Side-chain replacements in a nanobody against RsfS

Target, ribosomal silencing factor RsfS: MRDLAVAALEDAKGQDIQVIDLADRSSFADYMIIVSGTSTRQVKAMSDRLIDNVRAHGIRPLGVEGAREAEWILVDLADVVVHLMLPQTRAFYNLEKLWAAPPASRSLRA

Starting nanobody, numbered sequentially along the chain: QVQLQESGGGLVQAGGSLRLSCAASGSISSVLVMGWYRQAPGKQRELLASINIDGSTAYADSVKDRFTISRDNAKNTVYLQINSLKPEDTAVYYCNSLVVLDSGYQRLYWGQGTQVTVSS

Co-folded model of the target and the binder:
Amino acid sequence: MRDLAVAALEDAKGQDIQVIDLADRSSFADYMIIVSGTSTRQVKAMSDRLIDNVRAHGIRPLGVEGAREAEWILVDLADVVVHLMLPQTRAFYNLEKLWAAPPASRSLRA
Amino acid sequence: QVQLQESGGGLVQAGGSLRLSCAASGSISSVLVMGWYRQAPGKQRELLASINIDGSTAYADSVKDRFTISRDNAKNTVYLQINSLKPEDTAVYYCNSLVVLDSGYQRLYWGQGTQVTVSS
């Protein structure tokens, strides 16, 4: 699933594709993929291409959220969750930071 | 299903303050991120502030000295304190939230918005 999703996003000219291995830090997915599109139209188009490619391989997304505004689209592929975002939105939320630390470090106070 | 409900909007004179609230309800395991946007008529939606589950915050430069985001984890509620209001702050204010459902799935929701009108 991960490699299929990455290939689809690359084919759709996705910017700055980052794959985060969630390992045991999450119960909702094994991988999170974050990718940027240059406009809301490209974000929507990348989402549609991703969905079409996974369906062509017999996989149905569990959920697609945010497609109307297309500033931030979430595509839930079960083992993989994909966040498609405008660059400024991605930098603002900084989702990568939430998953940077190992689960054990979550109990430590700095 | 999750619902986001904004409240606290209204009519206020320039220089005044409002406290906006956004309450998330439903079968939610955790709220990873909550954010606030605004949209004035004929303008693009503007991302104003966010707060993550770890308490870290981000603000747009246009509002960082006047707006303060906070959250009450016990109530799954985020607040936006908006001070020193100007007529150009007139807009519909929306919240969003990235959540993990009790089912374990990750979902992204938007609220319906609350109107803020600043008169001179």

Every structure and outcome here reflects a computed view of the interface, not a laboratory measurement.

1. The binder with L32I, A58N and Q106Y is predicted to bind more avidly than the starting design. In CDR3, Tyr106 gives up the glutamine's hydrogen bond to target His83 but reaches target Met32 and Trp99, nonpolar partners suited to a ring. In CDR2, Asn58 adds a hydrogen bond to the backbone of target Phe92, while Ile32 in CDR1 rests on target Trp99 as leucine did. Their contributions cannot be separated, and all three are carried forward.

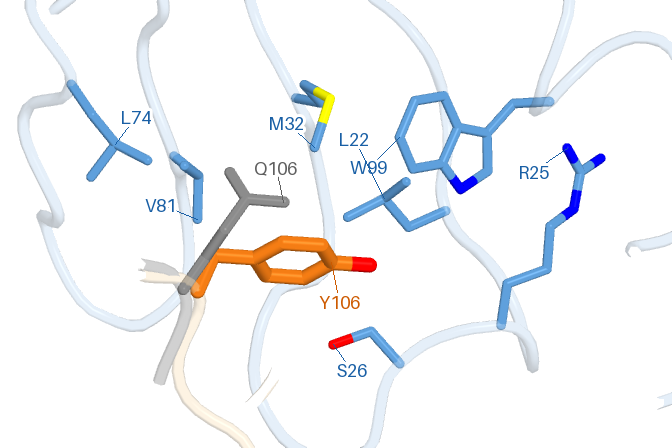
Q106Y, with the old side chain gray, the new one orange, and target residues including Met32, Val81 and Trp99 blue. Only one of the repeated predictions is pictured each time, with dashes for its possible hydrogen bonds; the text counts only contacts that most of the models share.

2. Together, S30I, S56L and N96F are predicted to destabilize the complex greatly relative to the best design so far. Binder positions 30 and 56 make little or no contact. Phe96 in CDR3 lies against target Trp72 and Tyr93 but cannot keep the asparagine's hydrogen bond to Tyr93. The binder shifts, and its Tyr37 loses hydrogen bonds to target Glu71 and Tyr93, suggesting that polar anchoring matters here.

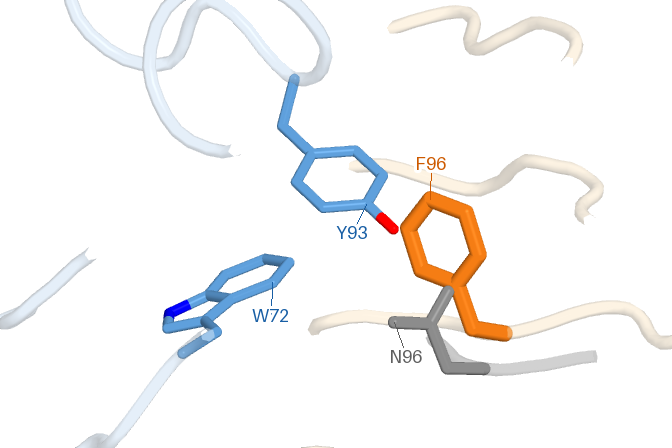
N96F beside target Trp72 and Tyr93.

3. Compared with the best design so far, the binder carrying G35R and L108Q shows a large loss of predicted affinity. Beforehand, Gly35 in CDR1 just grazes target Tyr93, and Leu108 in CDR3 covers target Trp72 and Leu74. The variant cannot be placed reliably, so crowding by arginine and lost nonpolar packing are only possible explanations.

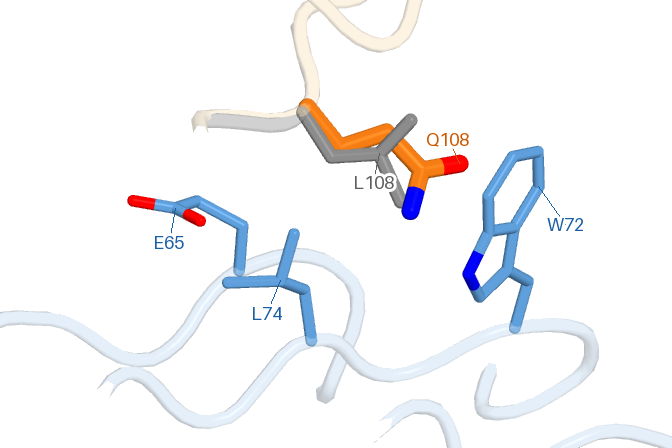
L108Q, overlaid on the earlier design's pose, with target Glu65, Trp72 and Leu74.

4. With G35D and S56A, modelled binding suffers badly. No dependable arrangement of the complex emerges. Since binder Ser56 only skims target Lys97, the likelier cause is the carboxylate introduced near target Tyr93, though this variant does not isolate it.

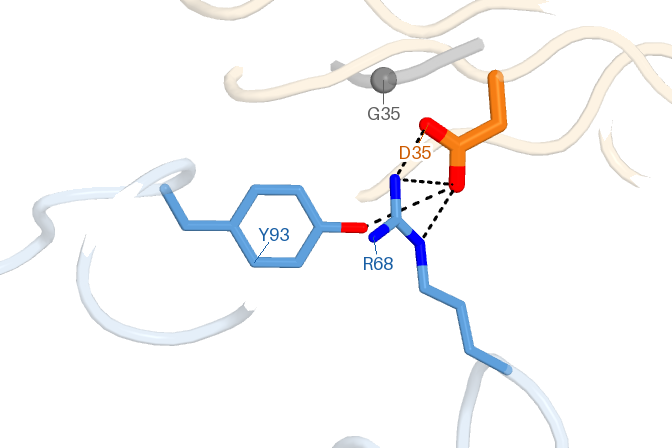
G35D with target Arg68 and Tyr93.

5. The binder with Y106V and L108Y is expected to bind less avidly than the best design so far. Its Val106 keeps target Val81 and meets Phe28, but no longer reaches Met32 or Trp99. Binder Tyr108 retains the leucine's packing partners and hydrogen-bonds to the backbone of target Trp72, while binder Tyr37 loses its bond to target Glu71. The new contacts apparently fail to repay the losses.

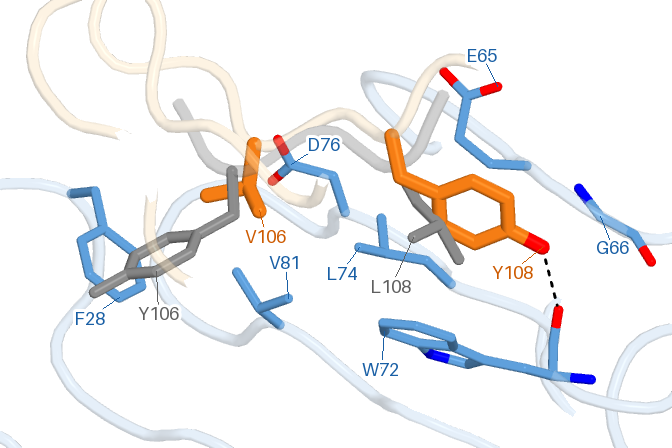
Y106V and L108Y among target Phe28, Glu65, Trp72, Leu74 and Val81.

6. The computed outcome of L98V and S103Y is a much less stable complex. In CDR3, the shorter Val98 keeps target Trp72 but exchanges His83 for Leu74, and binder Tyr106 leaves target Met32 and Trp99. Binder position 103 only brushes target Phe28 with either side chain. Leucine's reach may help seat the whole loop.

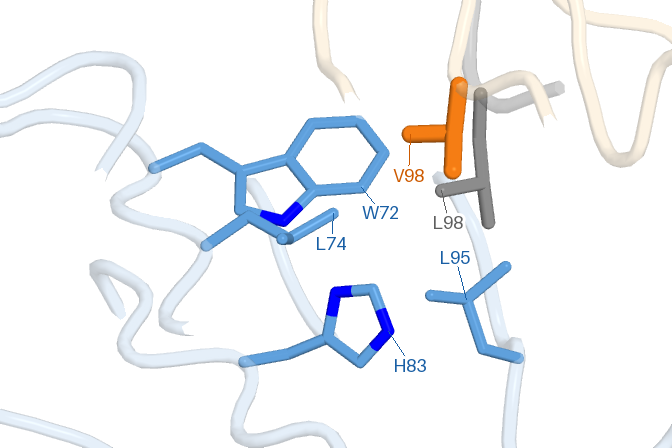
L98V with target Trp72, Leu74, His83 and Leu95.

7. Against the best design so far, the binder carrying G35R alone shows a large loss of predicted affinity. No trustworthy binding geometry is found, and here arginine is sufficient for the damage. The space between binder Gly35 and target Tyr93 probably has little room for a side chain.

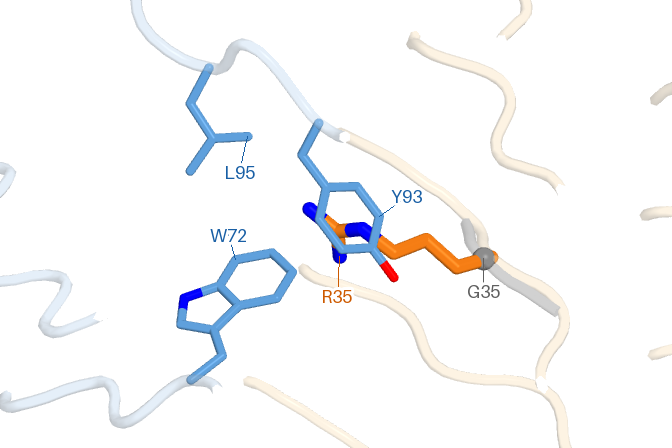
G35R, overlaid on the earlier design's pose, with target Trp72, Tyr93 and Leu95.

8. With S50Y and S103I, predicted binding suffers severely. The small Ser50 in CDR2 normally fits against target Phe92 and Tyr93, whereas binder Ser103 is peripheral. Tyrosine may overfill the space beside those rings, but the variant's placement is too uncertain to show this.

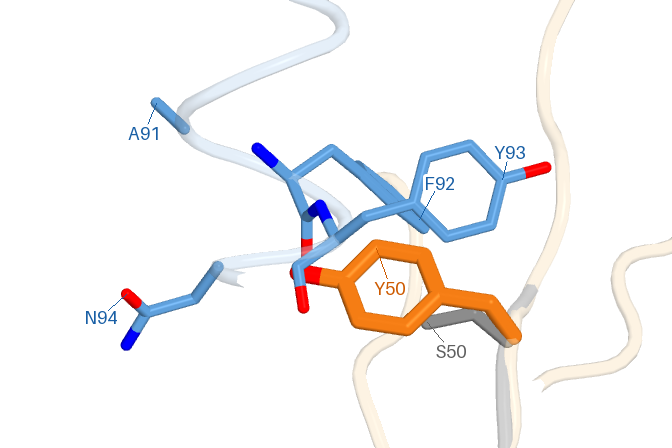
S50Y, overlaid on the earlier design's pose, near target Phe92 and Tyr93.

9. The binder with M34W and D54N is predicted to bind more avidly than the best design so far. Trp34 in CDR1 makes faint contact with target Tyr93, where methionine had no steady partner, and Asn54 in CDR2 draws away from target Leu98. These contacts do not explain the gain. Farther off, binder Gly104 forms a backbone hydrogen bond with target Phe28, and binder Tyr106 trades target Trp99 for Ser27 and Ala29, so the effect may be indirect. Both replacements are kept.

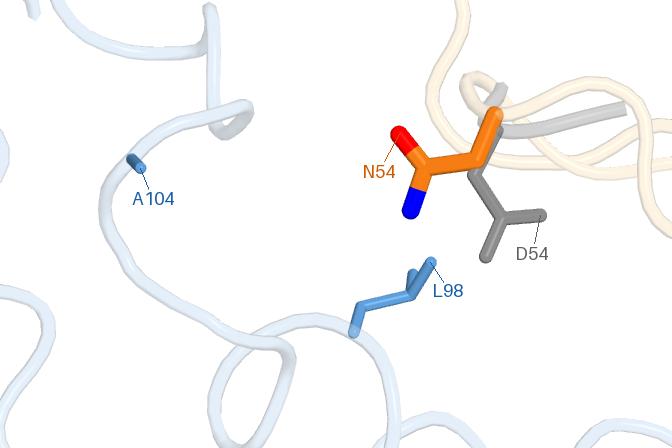
D54N with target Leu98 and Ala104.

10. Combining G35P and N58F is predicted to destabilize the complex greatly. The binder docks differently, with its Pro35 pressing on target Tyr93. Its Phe58 meets target Lys97, giving up the asparagine's hydrogen bond to the backbone of target Phe92. Either the rigid proline or the missing amide could be responsible.

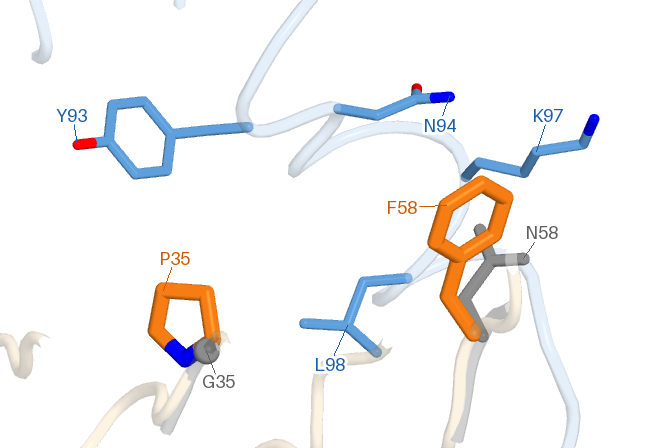
N58F and G35P, with the old binder overlaid on the new pose, near target Tyr93, Lys97 and Leu98.

11. Relative to the best design so far, the binder carrying G35R and S50T shows a steep loss of computed affinity. Both positions face target Tyr93, and the variant finds no convincing fit. G35R was already damaging alone, so this says little about threonine.

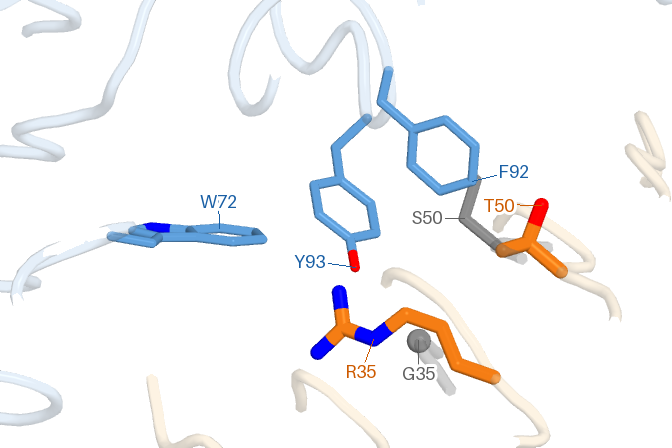
S50T and G35R with target Trp72, Phe92 and Tyr93.

12. With S50V and Y106F, modelled binding suffers. Binder Val50 touches target Phe92 and Tyr93 just as serine does. Binder Phe106 keeps target Met32 and Val81 but loses Leu22, Ser27 and Ala29, and the bond from binder Gly104 to target Phe28 disappears. The tyrosine hydroxyl may help position CDR3, although valine could share the blame.

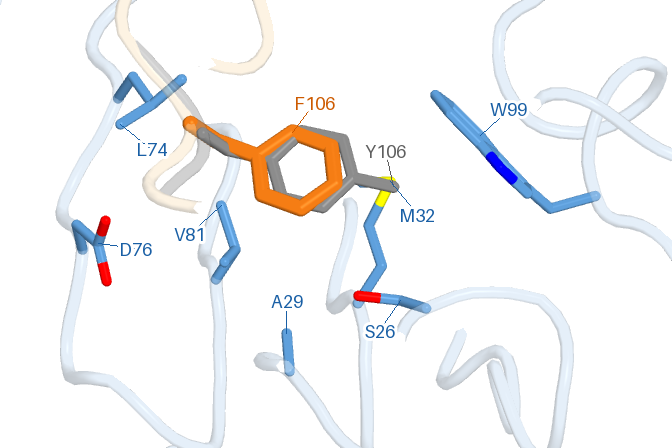
Y106F among target Ala29, Met32, Asp76 and Val81.

13. The binder with G35Y, S103Q and Y106D is expected to bind far less avidly than the best design so far. It adopts another orientation, with its Tyr35 against target Tyr93 and Leu98 and its Gln103 lacking a steady partner. Binder Asp106 abandons target Met32 and Val81 and brings a negative charge close to target Asp76. Added bulk at position 35 and repulsion at 106 are both plausible causes.

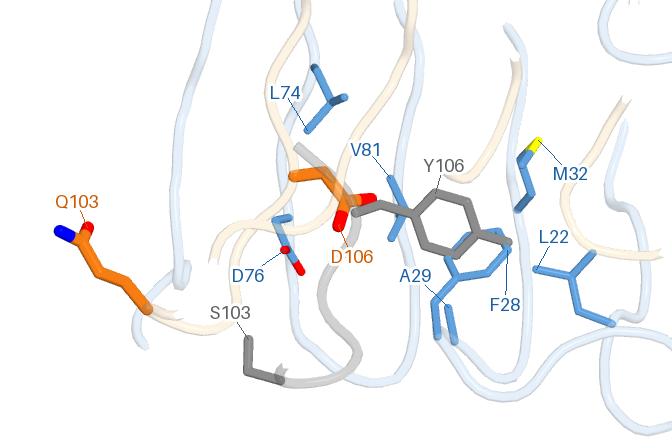
Y106D and S103Q with target Phe28, Met32, Asp76 and Val81.

14. The replacement G104D is predicted to stabilize the complex relative to the best design so far. This CDR3 position gives up its backbone hydrogen bond with target Phe28, and the aspartate instead lies against target Ser27 and hydrogen-bonds to it. Binder Val100 and Tyr106 settle onto target Phe28, and binder Ile32 regains target Trp99. A carboxylate is a good hydrogen-bond acceptor, and the gain probably reflects both that bond and the repacking. G104D is carried forward.

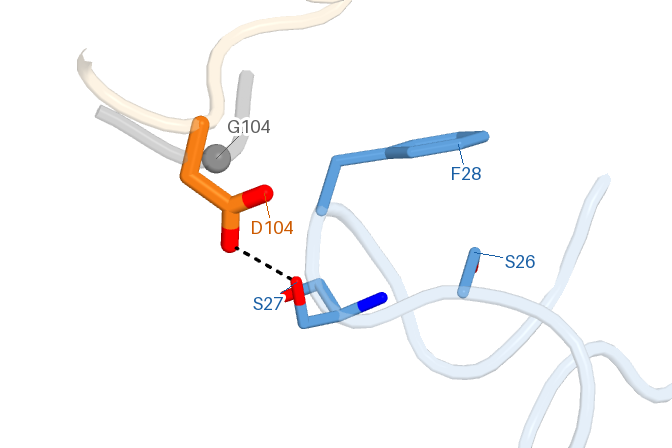
G104D beside target Ser26, Ser27 and Phe28.

15. Compared with the best design so far, the binder carrying N58E and L98R shows a large loss of predicted affinity. Its placement is unreliable, so only the old contacts offer clues. Arginine would put a charge where binder Leu98 nestles among target Trp72, His83 and Leu95. Glutamate, unlike asparagine, has no side-chain donor to offer the backbone of target Phe92.

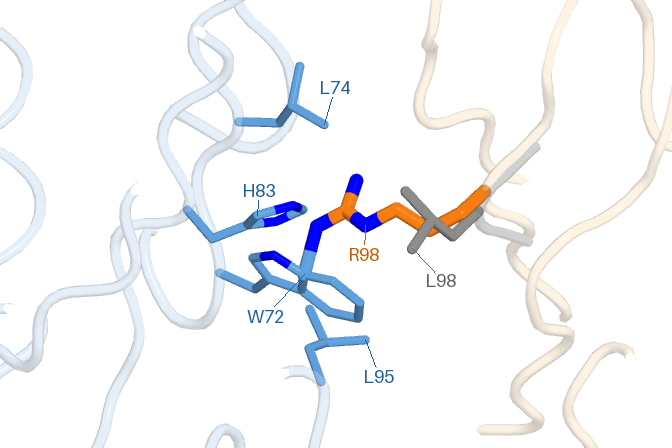
L98R with target Trp72, Leu74, His83 and Leu95.

16. With S50F and Y105I, predicted binding suffers greatly. Binder Phe50 still contacts target Phe92 and Tyr93, and position 105 in CDR3 stays marginal. However, binder Leu98 loses target Leu95, and binder Asp104 lets go of target Ser27. Bulk at position 50 may disturb the fit at a distance, but neither replacement is tested alone.

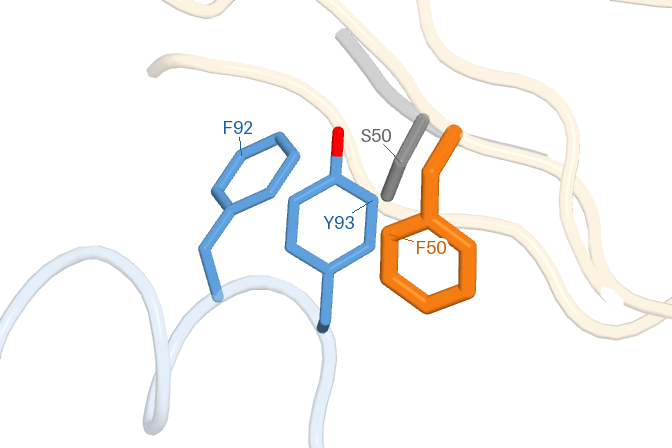
S50F with target Phe92 and Tyr93.

The best design overall is variant 14, which carries L32I, M34W, D54N, A58N, G104D and Q106Y. Its interface is modelled with confidence, and it is predicted to bind far better than the starting nanobody.

Final sequence: QVQLQESGGGLVQAGGSLRLSCAASGSISSVIVWGWYRQAPGKQRELLASININGSTNYADSVKDRFTISRDNAKNTVYLQINSLKPEDTAVYYCNSLVVLDSDYYRLYWGQGTQVTVSS

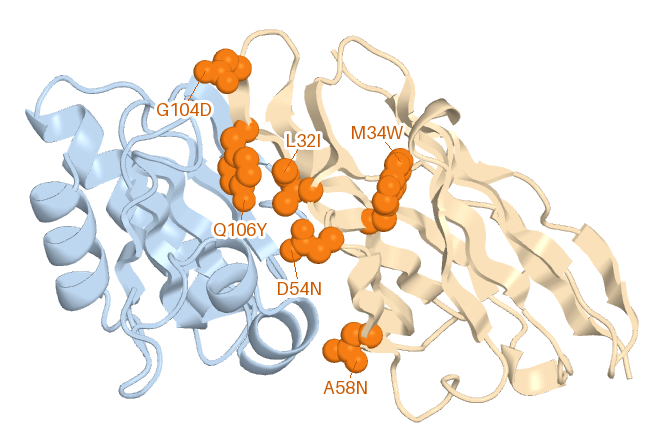
The whole final complex, with the target pale blue, the binder pale orange, and side chains that differ from the start as orange spheres.

The predictions favor a close, partly polar fit around the target helix bearing Phe92 and Tyr93. Binder Tyr37 and Asn96 hydrogen-bond to target Tyr93, binder Asn58 bonds to the backbone of target Phe92, and binder Val33, Leu47 and Ser50 supply the packing. Glycine at binder position 35 and serine at 50 appear best left alone. Every variant altering either fares worse, although only G35R is tested by itself.

Over the target's strands, the predictions favor leucines at binder positions 98 and 108, against target Trp72, and tyrosine at 106. In the final model that tyrosine lies among target Phe28, Met32 and Val81 and hydrogen-bonds to target His83 and Trp99.

Charges are favored where they have partners: binder Asp104 with target Ser27, binder Arg45 with target Glu69 and Glu71, and binder Arg107 with target Glu65 and Asp76. Judging mostly from combined replacements, the changes to avoid in the binder are added bulk at 35, 50 or 96, and shortened or charged side chains at 98 or 106.